Biochemist: This site mixes basic and acidic side chains with exposed hydrophobic ones, across helices, strands and loops. A binder has to cover the greasy parts without leaving buried charges unpaired. The target is a DUF1330 domain-containing protein from Rhizorhabdus argentea, and the binder is a nanobody.

Target sequence: MSIYVVSVLDKQDPETYMEYSRRARLPLAEVGGEIVVSSDAPVFLEGGEEANRLVILRFNDEEAFDRWWNSETYQNAIPFRHRSAKTFFVAKVPGFEG

Starting nanobody: QVQLVESGGGLAKPGGSLRLSCVATGTILSINYMGWYRQAPGKDRELVAEINDSGDTLYADSVKGRFTISRDDAKNAVYLQMSDLKSEDTAVYYCNIFANVRVGRGSRFQEYWGQGTRVTVSS

Computed backbone of the complex, before any changes:
């Protein structure tokens, strides 16, 4: 069962946020994840007016998500996100099976 | 398969300029991050500059104001304009990308590296 991660943020310090993403993408690639959406210009049709960034990641299964989320590299990246952006949420969502 | 072809390295004098180019070819769906790393003899590989798919950039402190990264998505290319070169810039420079690529019926986010291009700055 595919796992999706949806992140909605107000990115405030693009340079420090790049440090987050540079670190976070390494374990993402290692587990064979996918960047489905990465946008600095989402159009919110209802709600979300204070956010300026939306990311959707896909993992093949929960094991791949767990390896990414619990990796030392990703966990060490999180403080860069917290210093550079207001995180509205990061949500783990099961996908439909095809 | 994905292949990165780097060019533009060589010998320069202090204060001089070089422009590095890297072109990605293959079955690439999208390139999310493009950048340059360098490795001097006896040192660890270090980030020089990176540009994402929104055009945001990140530079190492040692090159800020002297180097400029840019990308051309029509060509799947990334460039590094190096100005005011110093002897400490001497290194092998590596192109690095992270991209979604086609794998069977699906896709995967993967890292790719170029073979390296040597930059030598000497008086």
């Amino acid at each position: 069962m595919s796992i999706y991660v949806v992140s909605v943020l107000d990115k405030q310090d693009p340079e420090t946020y790049m440090e987050y993403s540079r670190r976070a993408r390494l374990p993402l690639a290692e587990v064979g994840g996918e960047i489905v959406v990465s946008s600095d210009a989402p159009v919110f049709l209802e709600g979300g007016e204070e956010a300026n960034r939306l990311v959707i990641l896909r993992f093949n299964d929960e094991e791949a998500f767990d390896r990414w989320w619990n990796s030392e590299t990703y966990q060490n990246a999180i403080p860069f996100r917290h210093r550079s952006a207001k995180t509205f949420f990061v949500a783990k969502v099961p996908g439909f099976e095809g | 398969q994905v292949q990165l072809v780097e060019s533009g390295g060589g010998l320069a004098k202090p204060g001089g300029s070089l422009r590095l180019s890297c072109v990605a070819t293959g079955t690439i769906l999208s390139i999310n991050y493009m950048g340059w790393y360098r490795q001097a003899p006896g040192k660890d590989r270090e980030l020089v500059a990176e540009i994402n798919d929104s055009g945001d950039t990140l530079y190492a402190d040692s090159v800020k104001g002297r180097f400029t990264i840019s990308r051309d998505d029509a060509k799947n290319a990334v460039y590094l304009q190096m100005s005011d070169l110093k002897s400490e810039d001497t290194a092998v420079y590596y192109c690095n990308i992270f991209a979604n690529v086609r794998v069977g019926r699906g896709s995967r986010f993967q890292e790719y590296w170029g073979q390296g291009t040597r930059v030598t700055v000497s008086s």

Structural biologist: All the structures and outcomes here are computed, with effects on binding inferred from modelled complexes rather than measured. Numbering runs sequentially along each chain, not by an antibody scheme.

Biochemist: The first candidate is p.Asn100Gly in CDR3, where the asparagine hydrogen-bonds to the backbone of target Ile35. What happens?

Structural biologist: Predicted binding is improved, and the change is kept. Gly100 makes no stable contact, but binder Tyr33 gains contact with target Met18 and a hydrogen bond to Ser21. Binder Phe109 shifts from target Arg25 and Leu28 toward Glu34, and binder Phe98 loses Leu26. Glycine may let the loop settle differently.

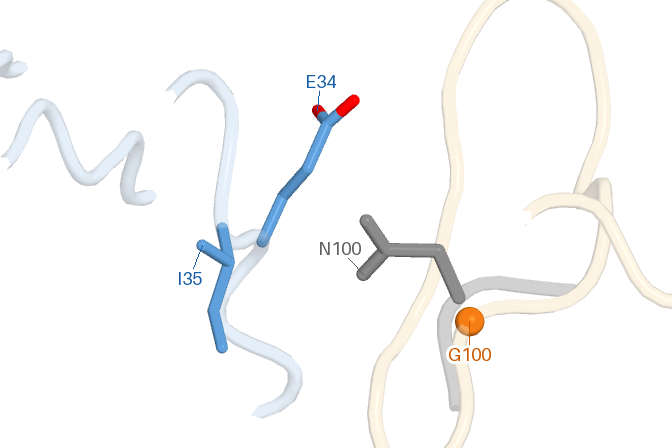
The change p.Asn100Gly near target Glu34 and Ile35, with the old side chain in gray, the new one in orange and target residues in blue. In every panel, a dashed line is a polar contact in that particular model; the description keeps to bonds found in a majority of the models.

Biochemist: What about p.Asp53Asn in CDR2? The aspartate only grazes target Ser38.

Structural biologist: Predicted binding is essentially unchanged. Asn53 hydrogen-bonds to the Ser38 backbone, but an exposed bond may gain little over bonding to water. Asp53 stays.

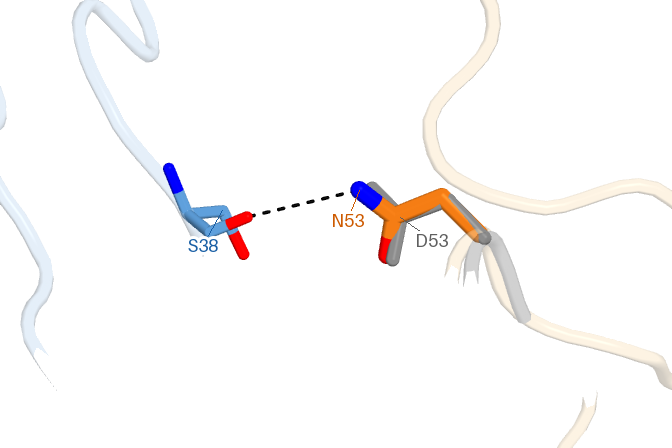
The change p.Asp53Asn beside target Ser38.

Biochemist: And p.Asp53Ser, replacing the same lightly engaged aspartate?

Structural biologist: That scores far below the best design so far. Ser53 brushes target Asp40, while binder Asn32 loses target Ile35 and binder Tyr33 loses its packing against Met18 and Ser21. The disturbance seems to reach CDR1, though the contacts don't say why.

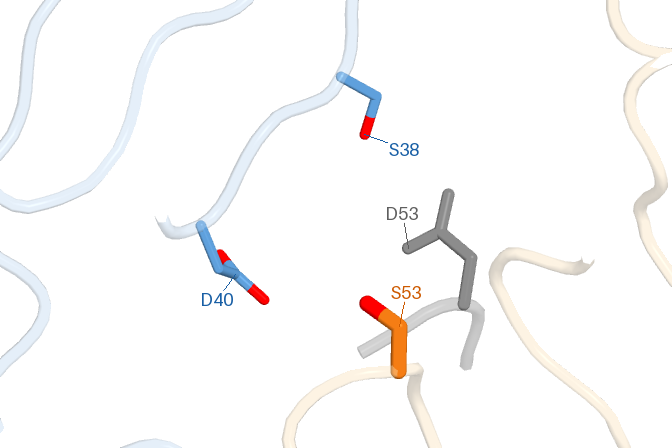
The change p.Asp53Ser with target Ser38 and Asp40.

Biochemist: Binder Asp56 in CDR2 forms a salt bridge with target Lys11, but also lies near the like charge of Asp40. How does p.Asp56Ser fare?

Structural biologist: It is strongly disfavored by the calculation, and the nanobody can no longer be placed reliably. The salt bridge is probably worth more than relief from the repulsion.

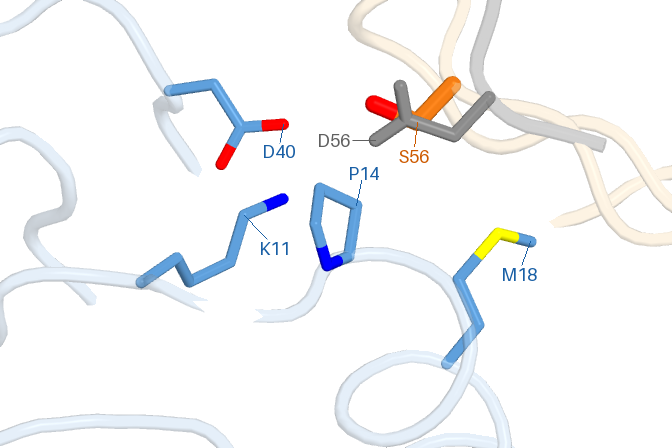
The change p.Asp56Ser among target Lys11, Pro14, Met18 and Asp40.

Biochemist: Next is p.Tyr33Asp + p.Leu58Phe. Tyr33 in CDR1 lies against target Met18, Ser21 and Arg25, hydrogen-bonding to the serine. Leu58 in CDR2 rests on target Glu15 and Met18.

Structural biologist: This candidate is predicted to bind more tightly, so both changes carry forward. Asp33 forms a salt bridge with Arg25, Phe58 covers the same residues as leucine, and binder Glu50 gains a salt bridge with target Arg22. Binder Asn52 loses its packing on Met18, Lys64 its bridge to Glu15, and Phe98 its contact with Ala29. Pairing the arginines and giving methionine an aromatic neighbor are both plausible gains, but neither change can be credited alone.

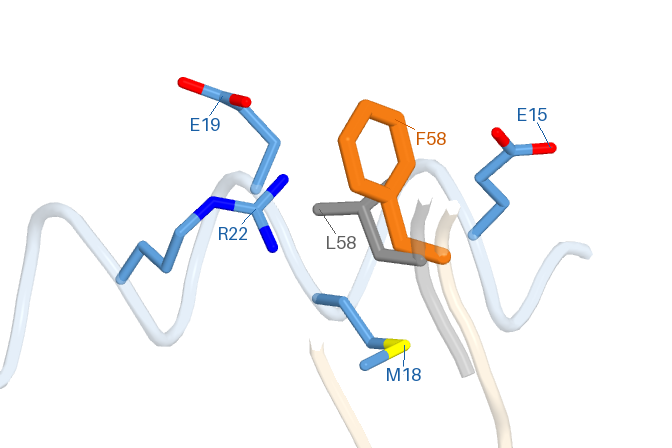
The change p.Leu58Phe with target Glu15, Met18, Glu19 and Arg22.

Biochemist: In CDR3, Phe109 sits against target Glu34 and Ile35, with a backbone hydrogen bond to Gly33. What does p.Phe109Trp do?

Structural biologist: The predicted effect is positive, and the tryptophan joins the best design so far. It retains Glu34 and Ile35, though not the Gly33 bond. Binder Ser107 trades packing against Glu34 for a backbone hydrogen bond to it, and binder Arg108 lets go of target Ala29 and Gly32. The larger ring may cover this strand more fully.

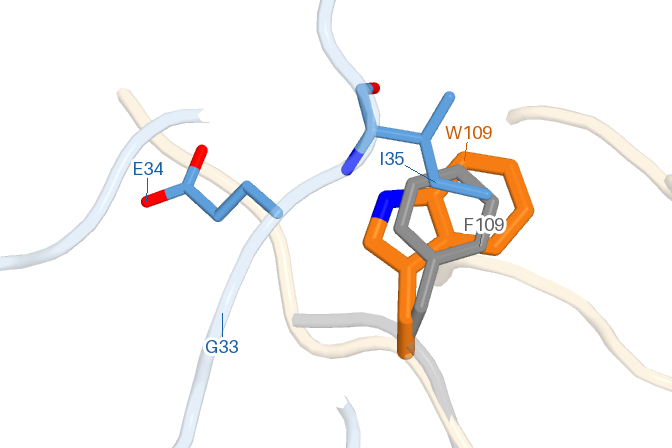
The change p.Phe109Trp with target Gly33, Glu34 and Ile35.

Biochemist: Now p.Phe58Gly + p.Phe98Gln. At this stage Phe58 rests on target Met18, and Phe98 in CDR3 touches target Arg25, Ala29 and Ile35.

Structural biologist: Predicted binding is sharply reduced, with no dependable arrangement of the complex. Losing both rings probably uncovers hydrophobic surface, but this candidate can't apportion the blame.

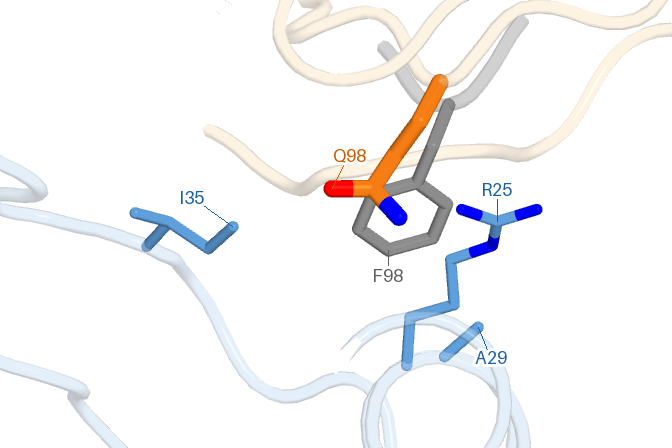
The change p.Phe98Gln, laid onto the earlier design's pose, with target Arg25, Ala29 and Ile35.

Biochemist: What of p.Asp53Gly, removing the side chain that skims target Ser38?

Structural biologist: It scores level with the best design so far and isn't adopted. Gly53 has no lasting contact, so the aspartate seems dispensable. That argues against size explaining the serine result, although the surrounding design now differs.

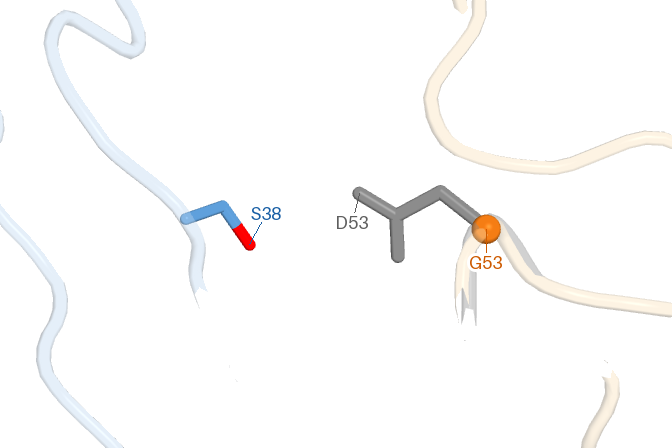
The change p.Asp53Gly beside target Ser38.

Biochemist: And p.Phe98Gln alone, replacing the ring against target Arg25, Ala29 and Ile35?

Structural biologist: The predicted effect is strongly negative, and again the binding mode is uncertain. This change is therefore damaging even with Phe58 present. A flexible amide is presumably a poor cover for alanine, isoleucine and the arginine's hydrocarbon stem.

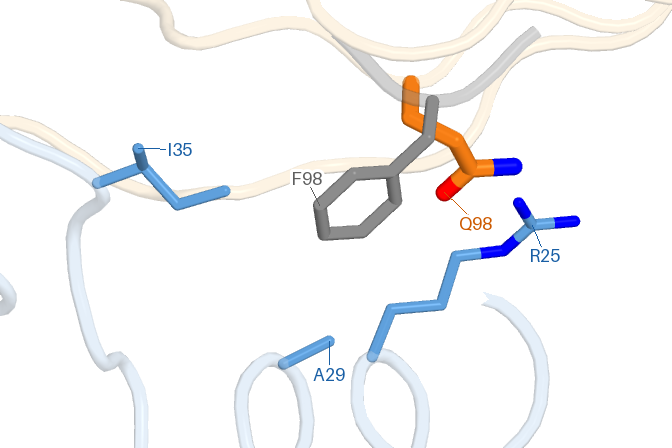
The change p.Phe98Gln with target Arg25, Ala29 and Ile35.

Biochemist: Then p.Phe58Tyr adds a hydroxyl to the ring on target Met18.

Structural biologist: The calculation has no real preference, so phenylalanine remains. Tyr58 touches both Met18 and Glu15. Either ring seems to serve, with the hydroxyl adding little.

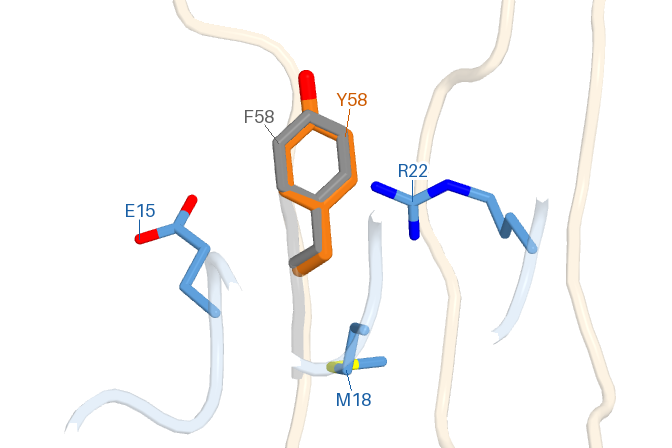
The change p.Phe58Tyr with target Glu15, Met18 and Arg22.

Biochemist: With p.Phe98Leu, an aliphatic side chain replaces the ring that spans target Arg25, Ala29 and Ile35. What follows?

Structural biologist: It is predicted to bind much more weakly. Leu98 reaches only Arg25. That arginine loses its hydrogen bond from binder Asn96 and its salt bridge with binder Glu111, and Ser107 loses its backbone bond to target Glu34. Binder Lys64 regains target Glu15, which doesn't compensate. Hydrophobicity alone appears insufficient.

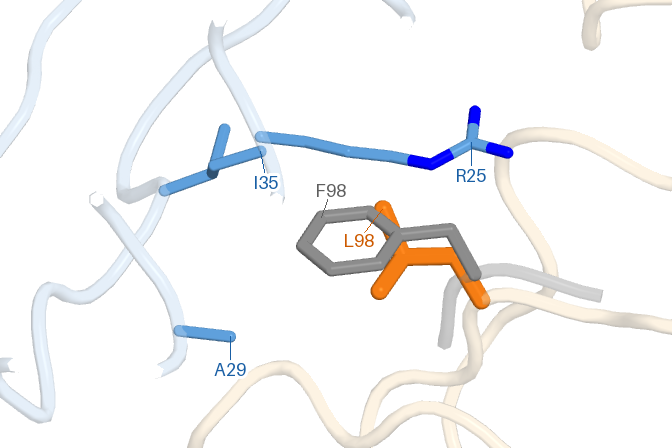
The change p.Phe98Leu with target Arg25, Ala29 and Ile35.

Biochemist: How about p.Phe98Met, offering those same target residues a longer, more flexible chain than leucine?

Structural biologist: The calculation heavily disfavors it. Met98 makes only a glancing contact with Arg25, and the Asn96 hydrogen bond goes. Binder Glu50 and Ser54 also lose their packing against target Arg22 and Asp40, respectively. A broad, rigid ring may be needed to bridge helix and strand and steady the surrounding contacts.

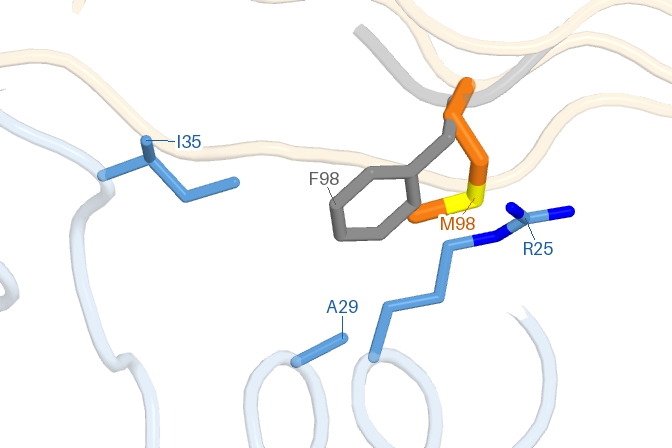
The change p.Phe98Met with target Arg25, Ala29 and Ile35.

Biochemist: Consider p.Asn52Trp + p.Phe98Glu. Asn52 in CDR2 lightly touches target Lys11 and Met18, and Phe98 has its usual partners, including the positively charged Arg25.

Structural biologist: This scores far below the best design so far and yields no trustworthy placement. A carboxylate could pair with arginine but would suit Ala29 and Ile35 poorly. The other changes at 98 make glutamate a suspect, though tryptophan's part is unknown.

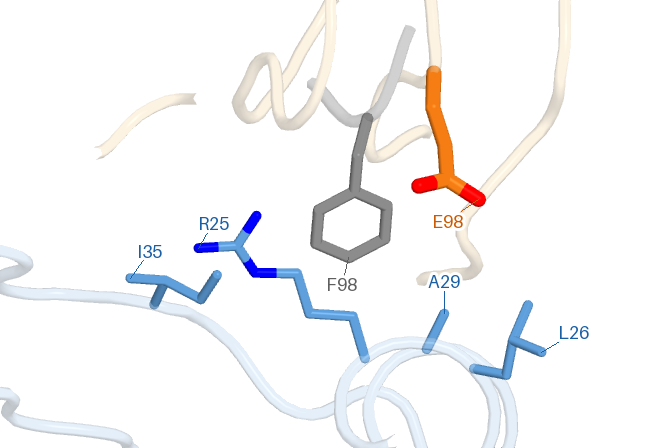
The change p.Phe98Glu with target Arg25, Leu26, Ala29 and Ile35.

Biochemist: Binder Ser54 in CDR2 lies against target Asp40 and hydrogen-bonds to it. What about p.Ser54Gly?

Structural biologist: Predicted binding is about the same, and serine stays. Gly54 hardly reaches Asp40, while binder Asn32 picks up target Ile35. Either the hydrogen bond is worth little or that contact offsets its loss.

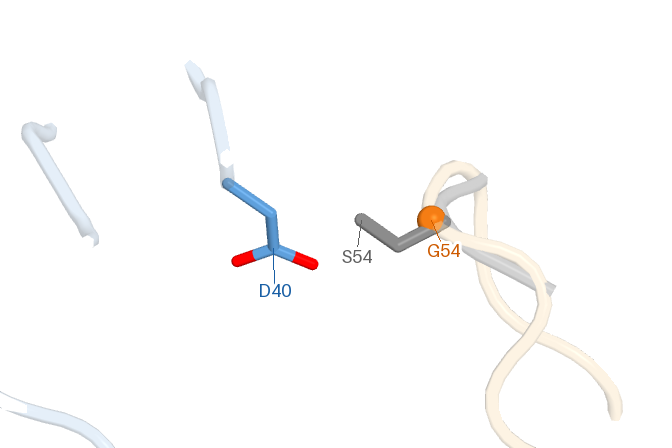
The change p.Ser54Gly beside target Asp40.

Biochemist: Next, p.Ile51Leu + p.Asp56Glu in CDR2. Ile51 is in marginal contact with target Met18. Asp56 pairs with target Lys11, touches Pro14 and sits near Asp40.

Structural biologist: Predicted binding is reduced. Glu56 preserves all of aspartate's interactions, and Leu51 has no persistent contact. Binder Asn32 gains target Ile35, while Ser107 loses its backbone bond to Glu34. The longer acid or the differently branched leucine may shift the loop, but the contacts don't settle the cause.

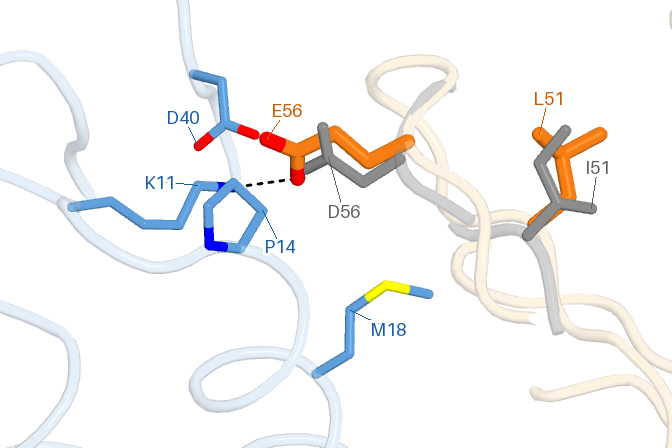
The changes p.Ile51Leu + p.Asp56Glu with target Lys11, Pro14, Met18 and Asp40.

Biochemist: And p.Phe98Pro + p.Trp109Ser? Both rings touch target Ile35, with Phe98 also on Arg25 and Ala29, and Trp109 on Glu34.

Structural biologist: Much weaker binding is predicted. Pro98 retains only Arg25, and Ser109 makes just a backbone hydrogen bond to target Gly33. Binder Ser107 swaps its backbone bond to Glu34 for simple packing, and binder Asp53 approaches the like charge of target Asp40. Neither new residue covers Ile35, a likely cost, although their effects can't be separated.

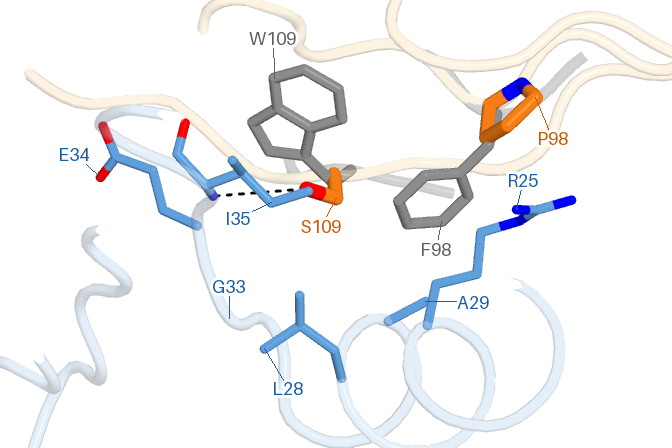
The changes p.Phe98Pro + p.Trp109Ser with target Arg25, Leu28, Ala29, Gly33, Glu34 and Ile35.

Biochemist: Which design comes out best overall?

Structural biologist: The one carrying p.Tyr33Asp + p.Leu58Phe + p.Asn100Gly + p.Phe109Trp. It scores far above the starting nanobody, and its interface is modelled with confidence.

Final nanobody: QVQLVESGGGLAKPGGSLRLSCVATGTILSINDMGWYRQAPGKDRELVAEINDSGDTFYADSVKGRFTISRDDAKNAVYLQMSDLKSEDTAVYYCNIFAGVRVGRGSRWQEYWGQGTRVTVSS

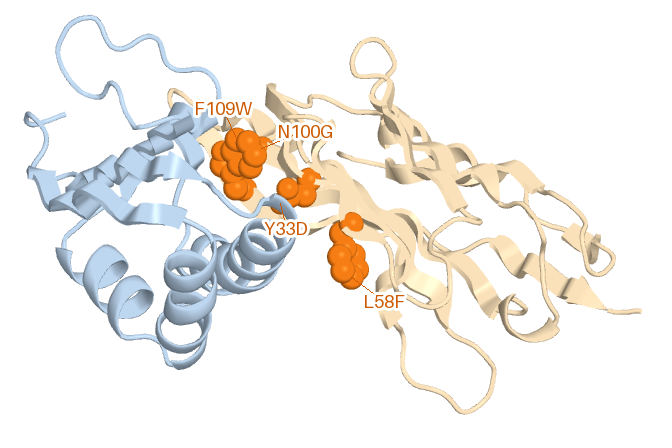
The whole final complex, with the target in pale blue, the binder in pale orange and side chains that differ from the start as orange spheres.

Biochemist: So what does this target want from a binder?

Structural biologist: The predictions favor aromatic cover for its hydrophobic patches, with acids placed against its basic residues. Binder Phe98 is the clearest requirement, spanning target Arg25, Ala29 and Ile35. Tryptophan is preferred to phenylalanine at 109, over Glu34 and Ile35, and glycine to asparagine at 100. Phenylalanine or tyrosine serves at 58, against Met18.

In the favored model, binder Asp33, Glu50 and Glu111 pair with target Arg25, Asn96 hydrogen-bonds to it, and Glu50 also reaches Arg22, although none of these is tested in isolation. Binder Asp56 is best left paired with target Lys11.

The predictions argue against replacing the ring at 98 with aliphatic or polar side chains, and against serine at 53 or 56. Adding a hydrogen bond to target Ser38 or removing one to Asp40 makes little computed difference.